The target is a DUF1801 domain-containing protein: MPEPYRAMGERLHALIMGAALALQPALWYGMPAYRKDGAVVMFFRADEYMTFGLTEKANLALEEDAPHQLRPSSWFFNTLDEATEAALEAIVRRAAS

The starting antibody Fv, with each chain numbered sequentially, was: VH: EVQLVQSGAEVKEPGSSVKVSCKASGGTFSRSYFSWVRQAPGQGLEWMGVILPWLGIKNYAQKFQGRVTITADESTTTVYMELSSLRSDDTALYYCARMQRVGGHSPFGPVWFDPWGQGTLVTVSS VL: AIRMTQSPSSLSASVGDRVTITCRASQSVEGGLNWYQQKPGKAPKVLIYGADKLQSGVPSRFSGSGSGTDFTLTISRLQPEDFATYYCQQGAQTPYSFGGGTKVEIK

A model of the two together, with the target as the first chain:
């Protein structure tokens, strides 16, 4: 796995495991994945960029009074800076709740 | 040309443990998740577990939970499977296999085993 | 765990016959189903990955179909070298699992 994505993957894994203690790590379609009560709720992939995603089993609650029914479930990024890390941590905590 | 070369055959007493090694060469340990699969004489294939060395993620089949330990050493590009509390029905050919997947962003991409090691016969004497 | 039910457990067929082997998953694996051939004394060899994609070097008489829970391996014109045991395997999620195998005997 090419740098810097190897290091970003290690940091993202630690972030997920630290933010959501009930999750059990697994592999899902060849991706690092995280189960809650036996169901995969989130995953990531390190290719030419980082992909972080949620499944329909995650807590995908809409913002209150959203004018639409869309629920965000995946994000792409090339760097794991402090702001990105903080945003991902919030998403992880909410998705795992 | 990735090759997986396993350690040699072992004869073990009941109640003991065995640790089988699987060295990956000619390839990319960094693309690296590995499974162990066993096959008792005349029987089918039985998946035992997987390791992703990069993140330390391990999953074991329920039947082996508590008795199997899969580990990896990136510096030597070697994976290990240790099975404890051996009994006669653990006599089998033990394979390591590297997992493959198609690239892309779809979470539904296929994952399969290629290549396989040559197998390690573990015989548990009765 | 996802249980894989493979049928038949064995069959006998003549050279030239069309052979069909089925595999059913206890829950959807989408297209994450693979097929392997194993000959005595050898490690398994992947034939079909992702339900219907033929591995390089595998003869075109082998084909796969299906999605979700029901999958089929077909050998359109059985050859003497196709005497082997065939396994399906789900690679959708851990714990991974194999079907029980189908032993194909010539005649």
């Amino acid at each position: 796995m090419p740098e810097p994505y190897r290091a970003m993957g290690e940091r993202l894994h630690a972030l997920i495991m630290g933010a959501a203690l009930a999750l059990q790590p697994a592999l899902w379609y060849g991706m690092p994945a995280y189960r809650k009560d036996g169901a995969v709720v989130m995953f990531f992939r390190a290719d030419e960029y980082m992909t972080f995603g949620l499944t329909e089993k995650a807590n995908l609650a809409l913002e209150e009074d959203a004018p639409h029914q869309l629920r965000p479930s995946s994000w792409f990024f090339n760097t794991l800076d402090e702001a990105t890390e903080a945003a991902l941590e919030a998403i992880v905590r909410r998705a795992a709740s | 040309e990735v090759q997986l070369v396993q350690s040699g055959a072992e004869v073990k007493e009941p109640g003991s443990s065995v640790k089988v090694s699987c060295k990956a060469s000619g390839g990319t340990f960094s693309r690296s998740y590995f499974s162990w699969v066993r096959q008792a004489p005349g029987q089918g294939l039985e998946w035992m577990g997987v390791i992703l060395p990069w993140l330390g993620i391990k999953n074991y089949a329920q039947k082996f939970q508590g008795r199997v330990t899969i580990t990896a050493d990136e510096s030597t590009t070697t994976v290990y499977m240790e099975l404890s509390s051996l009994r006669s029905d653990d006599t089998a050919l033990y394979y390591c296999a590297r997992m493959q997947r198609v690239g892309g962003h779809s979470p539904f991409g296929p994952v399969w085993f290629d290549p396989w090691g040559q197998g390690t016969l573990v015989t548990v004497s009765s | 765990a996802i249980r894989m039910t493979q049928s038949p457990s064995s069959l006998s067929a003549s050279v030239g016959d069309r052979v069909t082997i089925t595999c059913r998953a206890s829950q959807s694996v989408e297209g994450g189903l693979n097929w392997y051939q194993q000959k005595p004394g050898k490690a398994p060899k992947v034939l079909i990955y992702g339900a219907d994609k033929l591995q390089s070097g595998v003869p075109s008489r082998f084909s796969g179909s299906g999605s979700g829970t029901d999958f089929t391996l077909t050998i359109s014109r059985l050859q003497p070298e196709d005497f082997a045991t065939y396994y399906c395997q789900q690679g959708a999620q851990t714990p991974y699992s194999f079907g029980g195998g189908t032993k194909v005997e010539i005649k």

All structures and binding effects here, however plausible, were computed rather than measured.

The first design combined tyrosine in place of heavy Trp54 with leucine in place of light Ala92, and was predicted to impair binding. Heavy Trp54 had rested against target Met1, Arg6, Gly9, Glu10, Phe44 and Ala46 and hydrogen-bonded to the Arg6 backbone, while light Ala92 had lain against target Tyr29. The mutant could not be placed reliably, so neither mutation could be blamed individually. The starting antibody remained the template, meaning the best design so far.

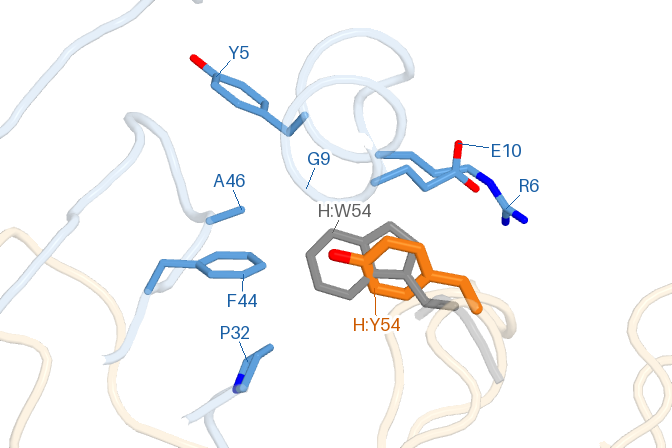
Tyrosine in place of heavy Trp54 near target Arg6, Glu10 and Phe44, with the old side chain gray, the new one orange and target residues blue. Dashes in these pictures mark polar contacts in a single prediction; the text counts only contacts that most of the models share.

Lysine in place of heavy Leu55, together with methionine in place of heavy Gly104, was predicted to be deleterious. The leucine had touched target Glu10, His13, Pro32 and Phe44, and the glycine backbone had hydrogen-bonded to target Arg45. A charge on a partly nonpolar patch or a less flexible CDR-H3 might have been responsible, but no trustworthy pose emerged.

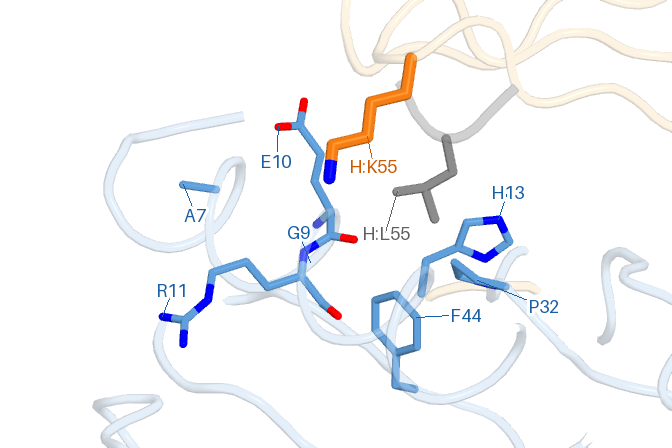
Lysine in place of heavy Leu55, overlaid on the earlier design's pose, with target Glu10, His13, Pro32 and Phe44.

Threonine in place of heavy Val111 was predicted to improve binding and entered the template. Valine had packed against target Tyr29, whereas the similarly sized but more polar threonine only grazed target Tyr29 and Gly30. Heavy Ser30 also lost its hydrogen bond to target Met1, and heavy Arg101 its packing against target Arg45. These contacts did not explain the gain.

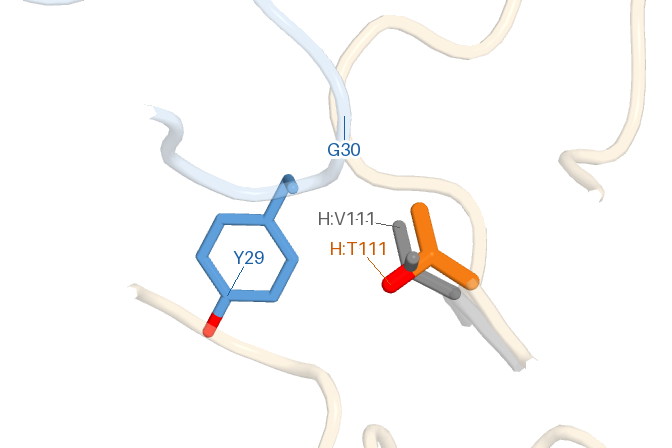
Threonine in place of heavy Val111, beside target Tyr29 and Gly30.

Tried alone, leucine in place of light Ala92 was predicted to be beneficial and was kept. This CDR-L3 position retained both its backbone hydrogen bond and its packing with target Tyr29, so the larger nonpolar side chain may simply have covered the ring better. That pointed to the heavy-chain tyrosine as the likely problem in the first design.

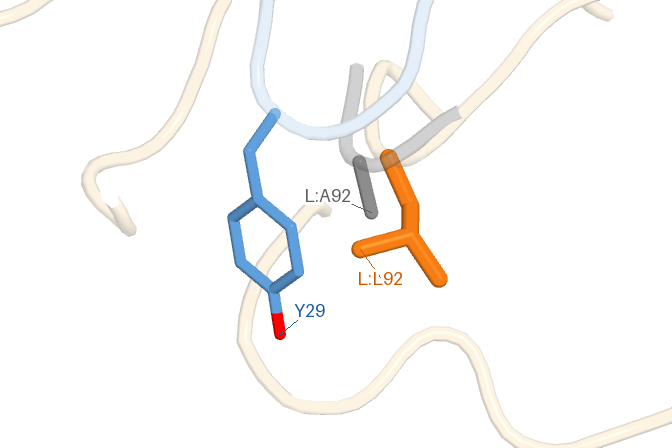
Leucine in place of light Ala92, next to target Tyr29.

A design with threonine in place of heavy Trp54 was predicted to be severely damaging. Of the tryptophan's broad footprint, only packing against target Arg6 survived. Nearby in CDR-H2, heavy Leu55 lost contact with target His13, and heavy Ile57 with target Pro25. Threonine was probably too small to span the target's helix and strand as the indole ring had.

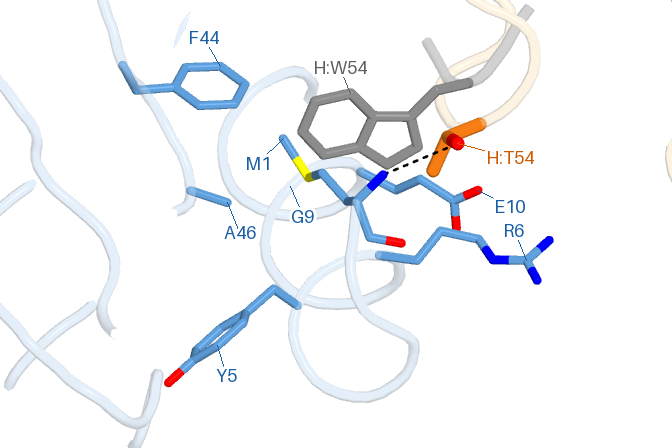
Threonine in place of heavy Trp54, among target Met1, Arg6, Glu10, Phe44 and Ala46.

Glutamate in place of heavy Trp54 was predicted to impair binding greatly. It touched only target Arg6 and formed no salt bridge with it. A complementary charge was apparently no substitute for a wide aromatic surface and its hydrogen bond.

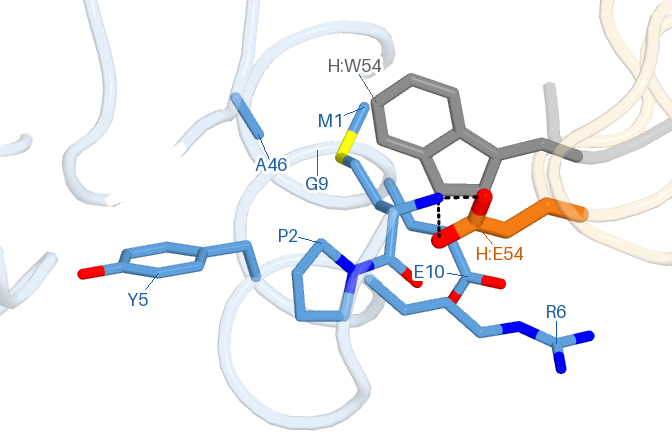
Glutamate in place of heavy Trp54, with target Met1, Arg6, Gly9 and Glu10.

Aspartate in place of heavy Leu55 was predicted to be strongly deleterious. The complex could not be modelled with confidence, but the leucine's old surroundings suggested a reason: a short acid would have covered target Pro32 and Phe44 poorly and sat near the like charge of target Glu10.

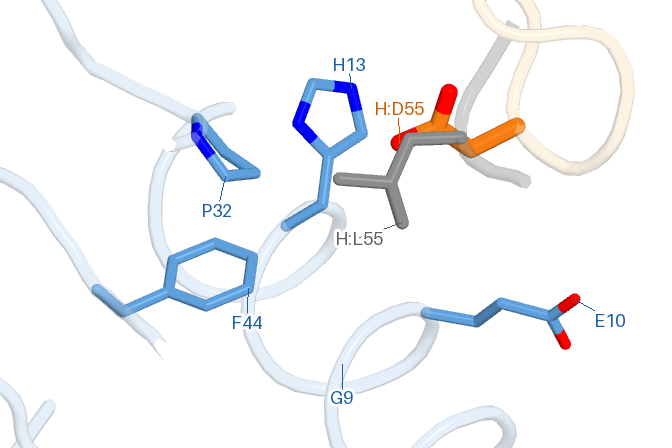
Aspartate in place of heavy Leu55, near target Glu10, His13, Pro32 and Phe44.

Glutamine in place of light Gly32 was predicted to be advantageous, and this design became the template. The glycine in CDR-L1 had made no consistent contact, whereas glutamine reached target Tyr29. Light Leu92 also gained packing against target Trp28, and heavy Arg101 a salt bridge to target Asp47. Fuller enclosure of the two aromatic residues plausibly contributed.

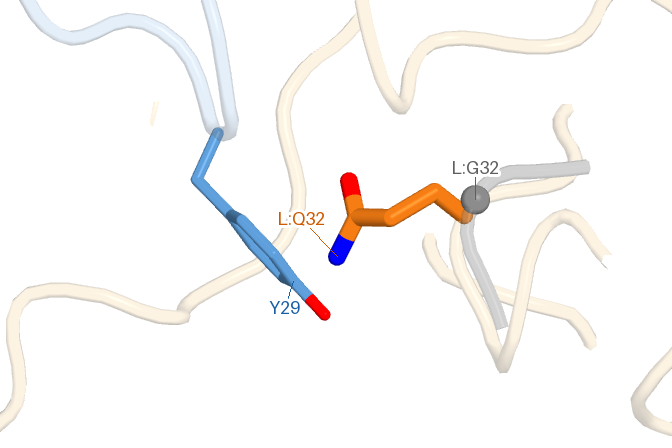
Glutamine in place of light Gly32, beside target Tyr29.

Pairing leucine in place of heavy Ile57 with glutamate in place of heavy Gly104 was predicted to be damaging. The leucine kept target Pro25 and Pro32 but traded His13 for Leu27. The glutamate preserved the backbone bond to target Arg45 while bringing negative charge close to target Asp47. Heavy Ser106 lost its bond to target Arg45, light Gln93 its bond to target Arg35, and light Leu92 its contact with target Trp28. Repulsion was a plausible cause, though the mutations were not separated.

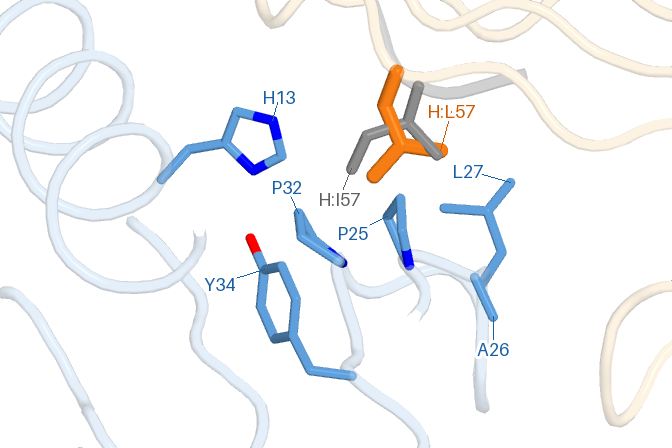
Leucine in place of heavy Ile57, with target His13, Pro25, Leu27 and Pro32.

Glutamine in place of light Glu30 was predicted to be neutral, leaving the template unchanged. A hydrogen bond to target Tyr29 gave way to a glancing contact. Heavy Arg101, heavy Pro107 and light Gln93 lost interactions with target Asp47, Arg45 and Arg35, respectively, which suggested that none of these was essential.

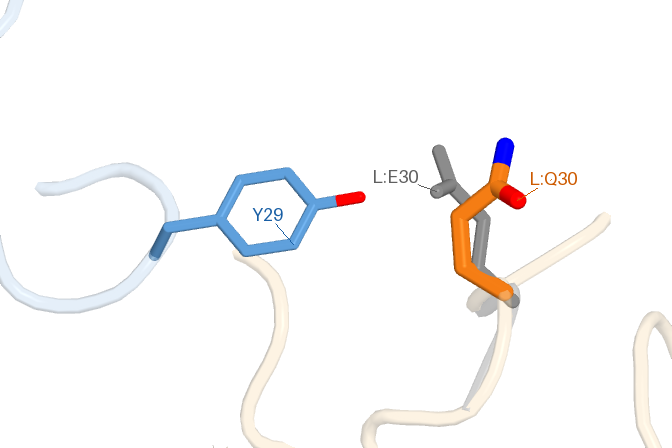
Glutamine in place of light Glu30, near target Tyr29.

Serine in place of heavy Leu52 plus glutamate in place of light Leu92 was predicted to impair binding. Heavy Leu52 had only brushed target Pro32, and serine made no lasting contact. The glutamate maintained the interactions with target Tyr29 but not Trp28, while heavy Tyr33 lost its packing and hydrogen bond with target Gly30. Removing nonpolar bulk at either site could have been responsible.

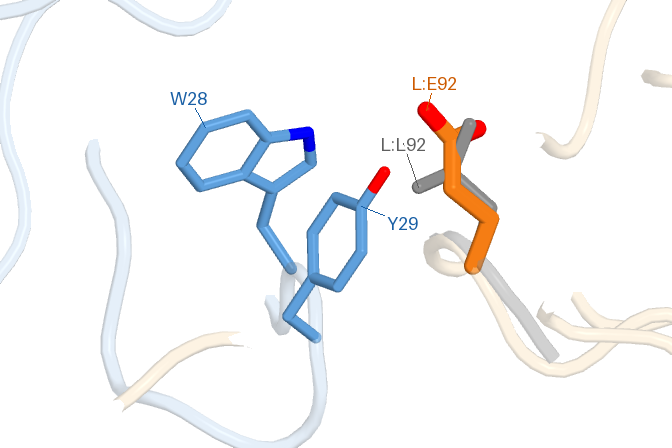
Glutamate in place of light Leu92, beside target Trp28 and Tyr29.

Threonine in place of heavy Trp54, now on the template carrying light Gln32, was predicted to be highly deleterious. Its contacts again shrank to target Arg6 alone. The salt bridge from heavy Arg31 to target Asp47 also disappeared, as did the bond from light Gln93 to target Arg35.

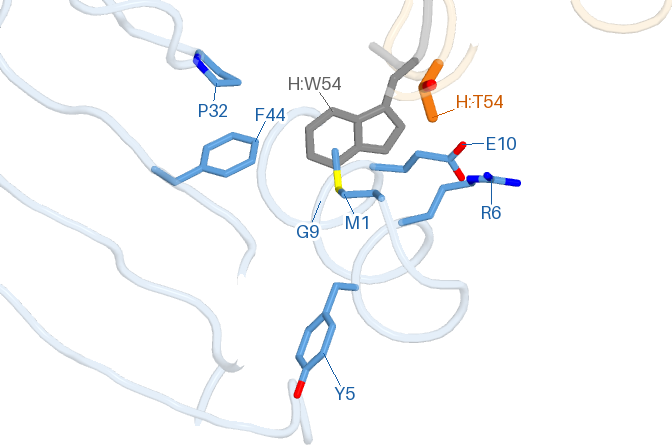
Threonine in place of heavy Trp54, with target Arg6, Gly9, Glu10 and Phe44.

The next design put aspartate in place of both heavy Arg31 and light Glu30 and was predicted to improve binding, so both mutations were carried forward. In CDR-H1, the arginine had contacted target Met1 and Ala46 and formed a salt bridge with Asp47. Its replacement engaged only target Met1, through packing and a hydrogen bond to that residue's backbone. Light Asp30 kept the hydrogen bond to target Tyr29 and added packing against it, while heavy Pro107 lost contact with target Arg45. Either shorter side chain may have fitted better, but the credit could not be divided.

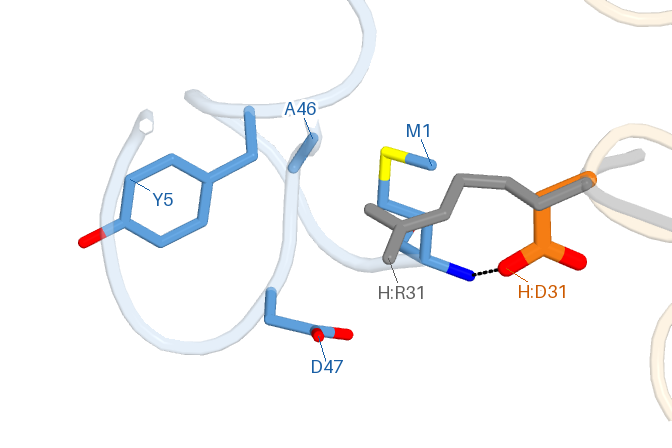
Aspartate in place of heavy Arg31, near target Met1, Tyr5, Ala46 and Asp47.

On this updated template, threonine in place of heavy Trp54 was predicted to impair binding sharply. Once more it reached only target Arg6. Heavy Pro107 regained target Arg45, but heavy Tyr33 lost its packing against target Gly30 and light Gln93 its bond to target Arg35. Gains elsewhere had evidently not made the tryptophan dispensable.

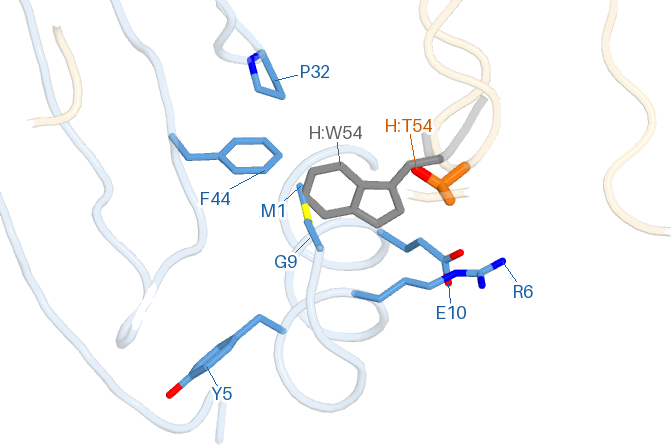
Threonine in place of heavy Trp54, alongside target Met1, Arg6, Glu10 and Phe44.

Isoleucine in place of heavy Pro107 was predicted to be tolerated, without a clear gain, and was not adopted. Proline had rested on target Met31, whereas isoleucine packed against target Arg45 and hydrogen-bonded to it through its own backbone. The heavy Gly104 backbone also gained a bond to target Asp47. The old and new contacts may have roughly balanced.

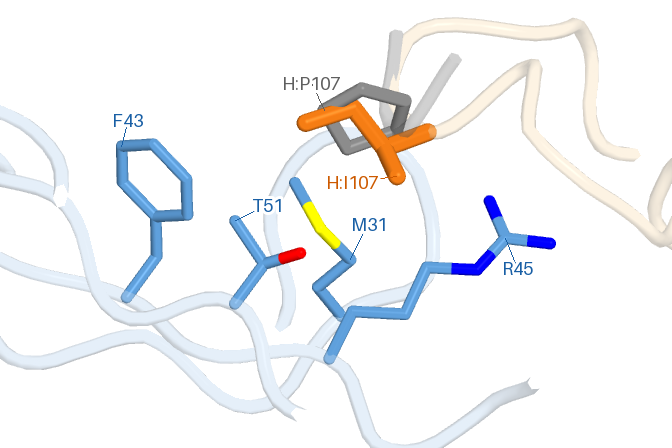
Isoleucine in place of heavy Pro107, with target Met31, Phe43 and Arg45.

Phenylalanine in place of heavy Ile57 was predicted to be damaging. The ring kept target His13 and Pro25 and reached Ala26 and Leu27, but gave up Pro32. Heavy Leu52 gained contact with target Leu27, and heavy Ser30 switched its hydrogen bond from target Arg6 to Met1. Perhaps more importantly, heavy Trp54 lost its bond to target Arg6 and its packing against Glu10, suggesting that the added bulk had unsettled CDR-H2.

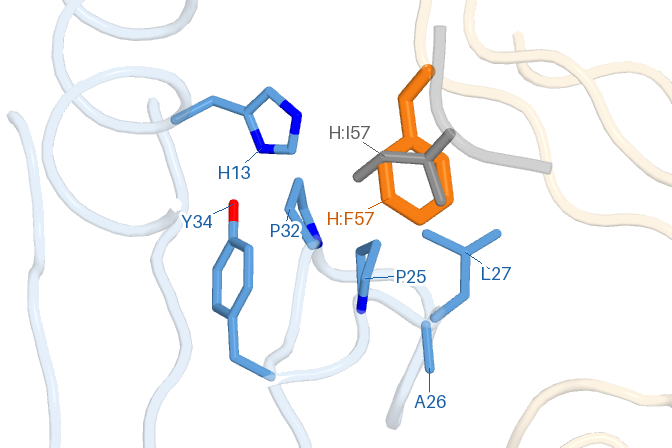
Phenylalanine in place of heavy Ile57, among target His13, Pro25, Ala26, Leu27 and Pro32.

With glutamate in place of light Gln93, the effect was predicted to be neutral, and the template stood. Packing against target Trp28 persisted, and the hydrogen bond to target Arg35 became a salt bridge. The cost of stripping water from the new charge may have cancelled the attraction.

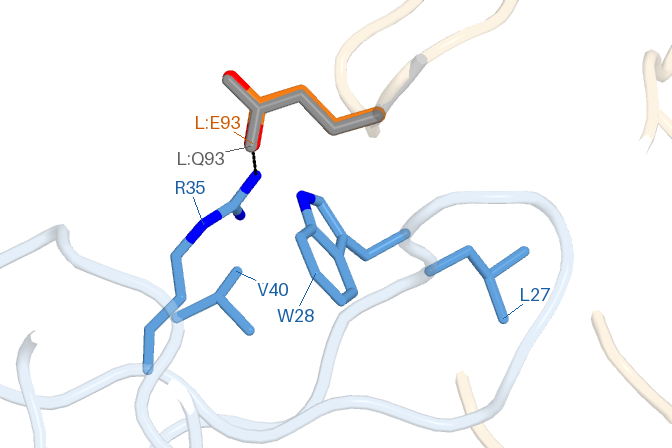
Glutamate in place of light Gln93, near target Trp28 and Arg35.

Threonine in place of heavy Ser106 was predicted to be tolerated but offered no advantage, so it was not kept. The hydrogen bond to target Arg45 survived, presumably because it came from the backbone. Heavy Pro107 lost contact with target Met31 at no apparent cost.

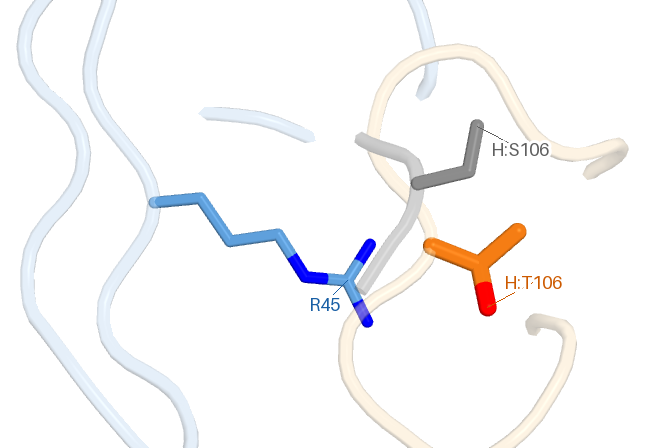
Threonine in place of heavy Ser106, beside target Arg45.

The best design overall carried heavy Asp31 and Thr111 with light Asp30, Gln32 and Leu92. Together these mutations were predicted to improve binding greatly over the start, and the interface was modelled with confidence.

Its sequence was: VH: EVQLVQSGAEVKEPGSSVKVSCKASGGTFSDSYFSWVRQAPGQGLEWMGVILPWLGIKNYAQKFQGRVTITADESTTTVYMELSSLRSDDTALYYCARMQRVGGHSPFGPTWFDPWGQGTLVTVSS VL: AIRMTQSPSSLSASVGDRVTITCRASQSVDGQLNWYQQKPGKAPKVLIYGADKLQSGVPSRFSGSGSGTDFTLTISRLQPEDFATYYCQQGLQTPYSFGGGTKVEIK

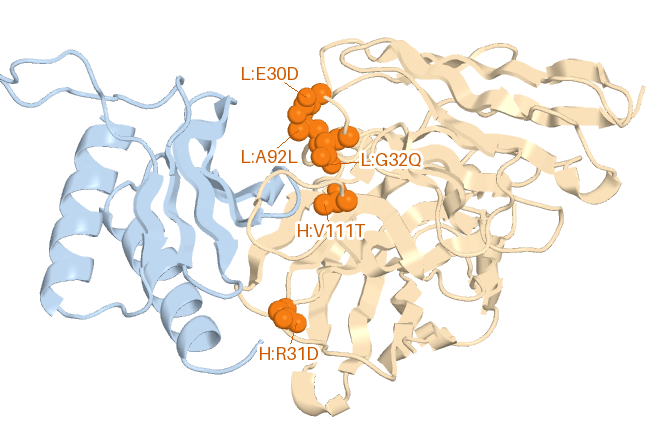
The whole final complex, with the target pale blue, the antibody pale orange and side chains that differ from the start as orange spheres.

For this target, the predictions favored above all a nonpolar CDR-H2: tryptophan at heavy 54 spanning target Arg6, Glu10 and Phe44, leucine at heavy 55 over target Pro32 and Phe44, and isoleucine at heavy 57 against target His13, Pro25 and Pro32. They also favored surrounding target Trp28 and Tyr29, with nonpolar leucine at light 92 and the longer reach of glutamine at light 32. Short acids at light 30 and heavy 31 were favored as a pair, and threonine at heavy 111 for reasons that remained unclear.

Backbone hydrogen bonds supplied much of the remaining modelled interface, from heavy Val102, Gly104 and Ser106 to target Arg45, and from light Thr94 to target Leu27 and Arg35. Heavy 106, heavy 107 and light 93 each accepted the one alternative tried. The predictions argued against replacing heavy Trp54, putting charge at heavy 55 or adding aromatic bulk at heavy 57. Less certainly, because the evidence came from paired mutations, they also disfavored a long side chain at heavy 104, a small polar one at heavy 52 and an acid at light 92.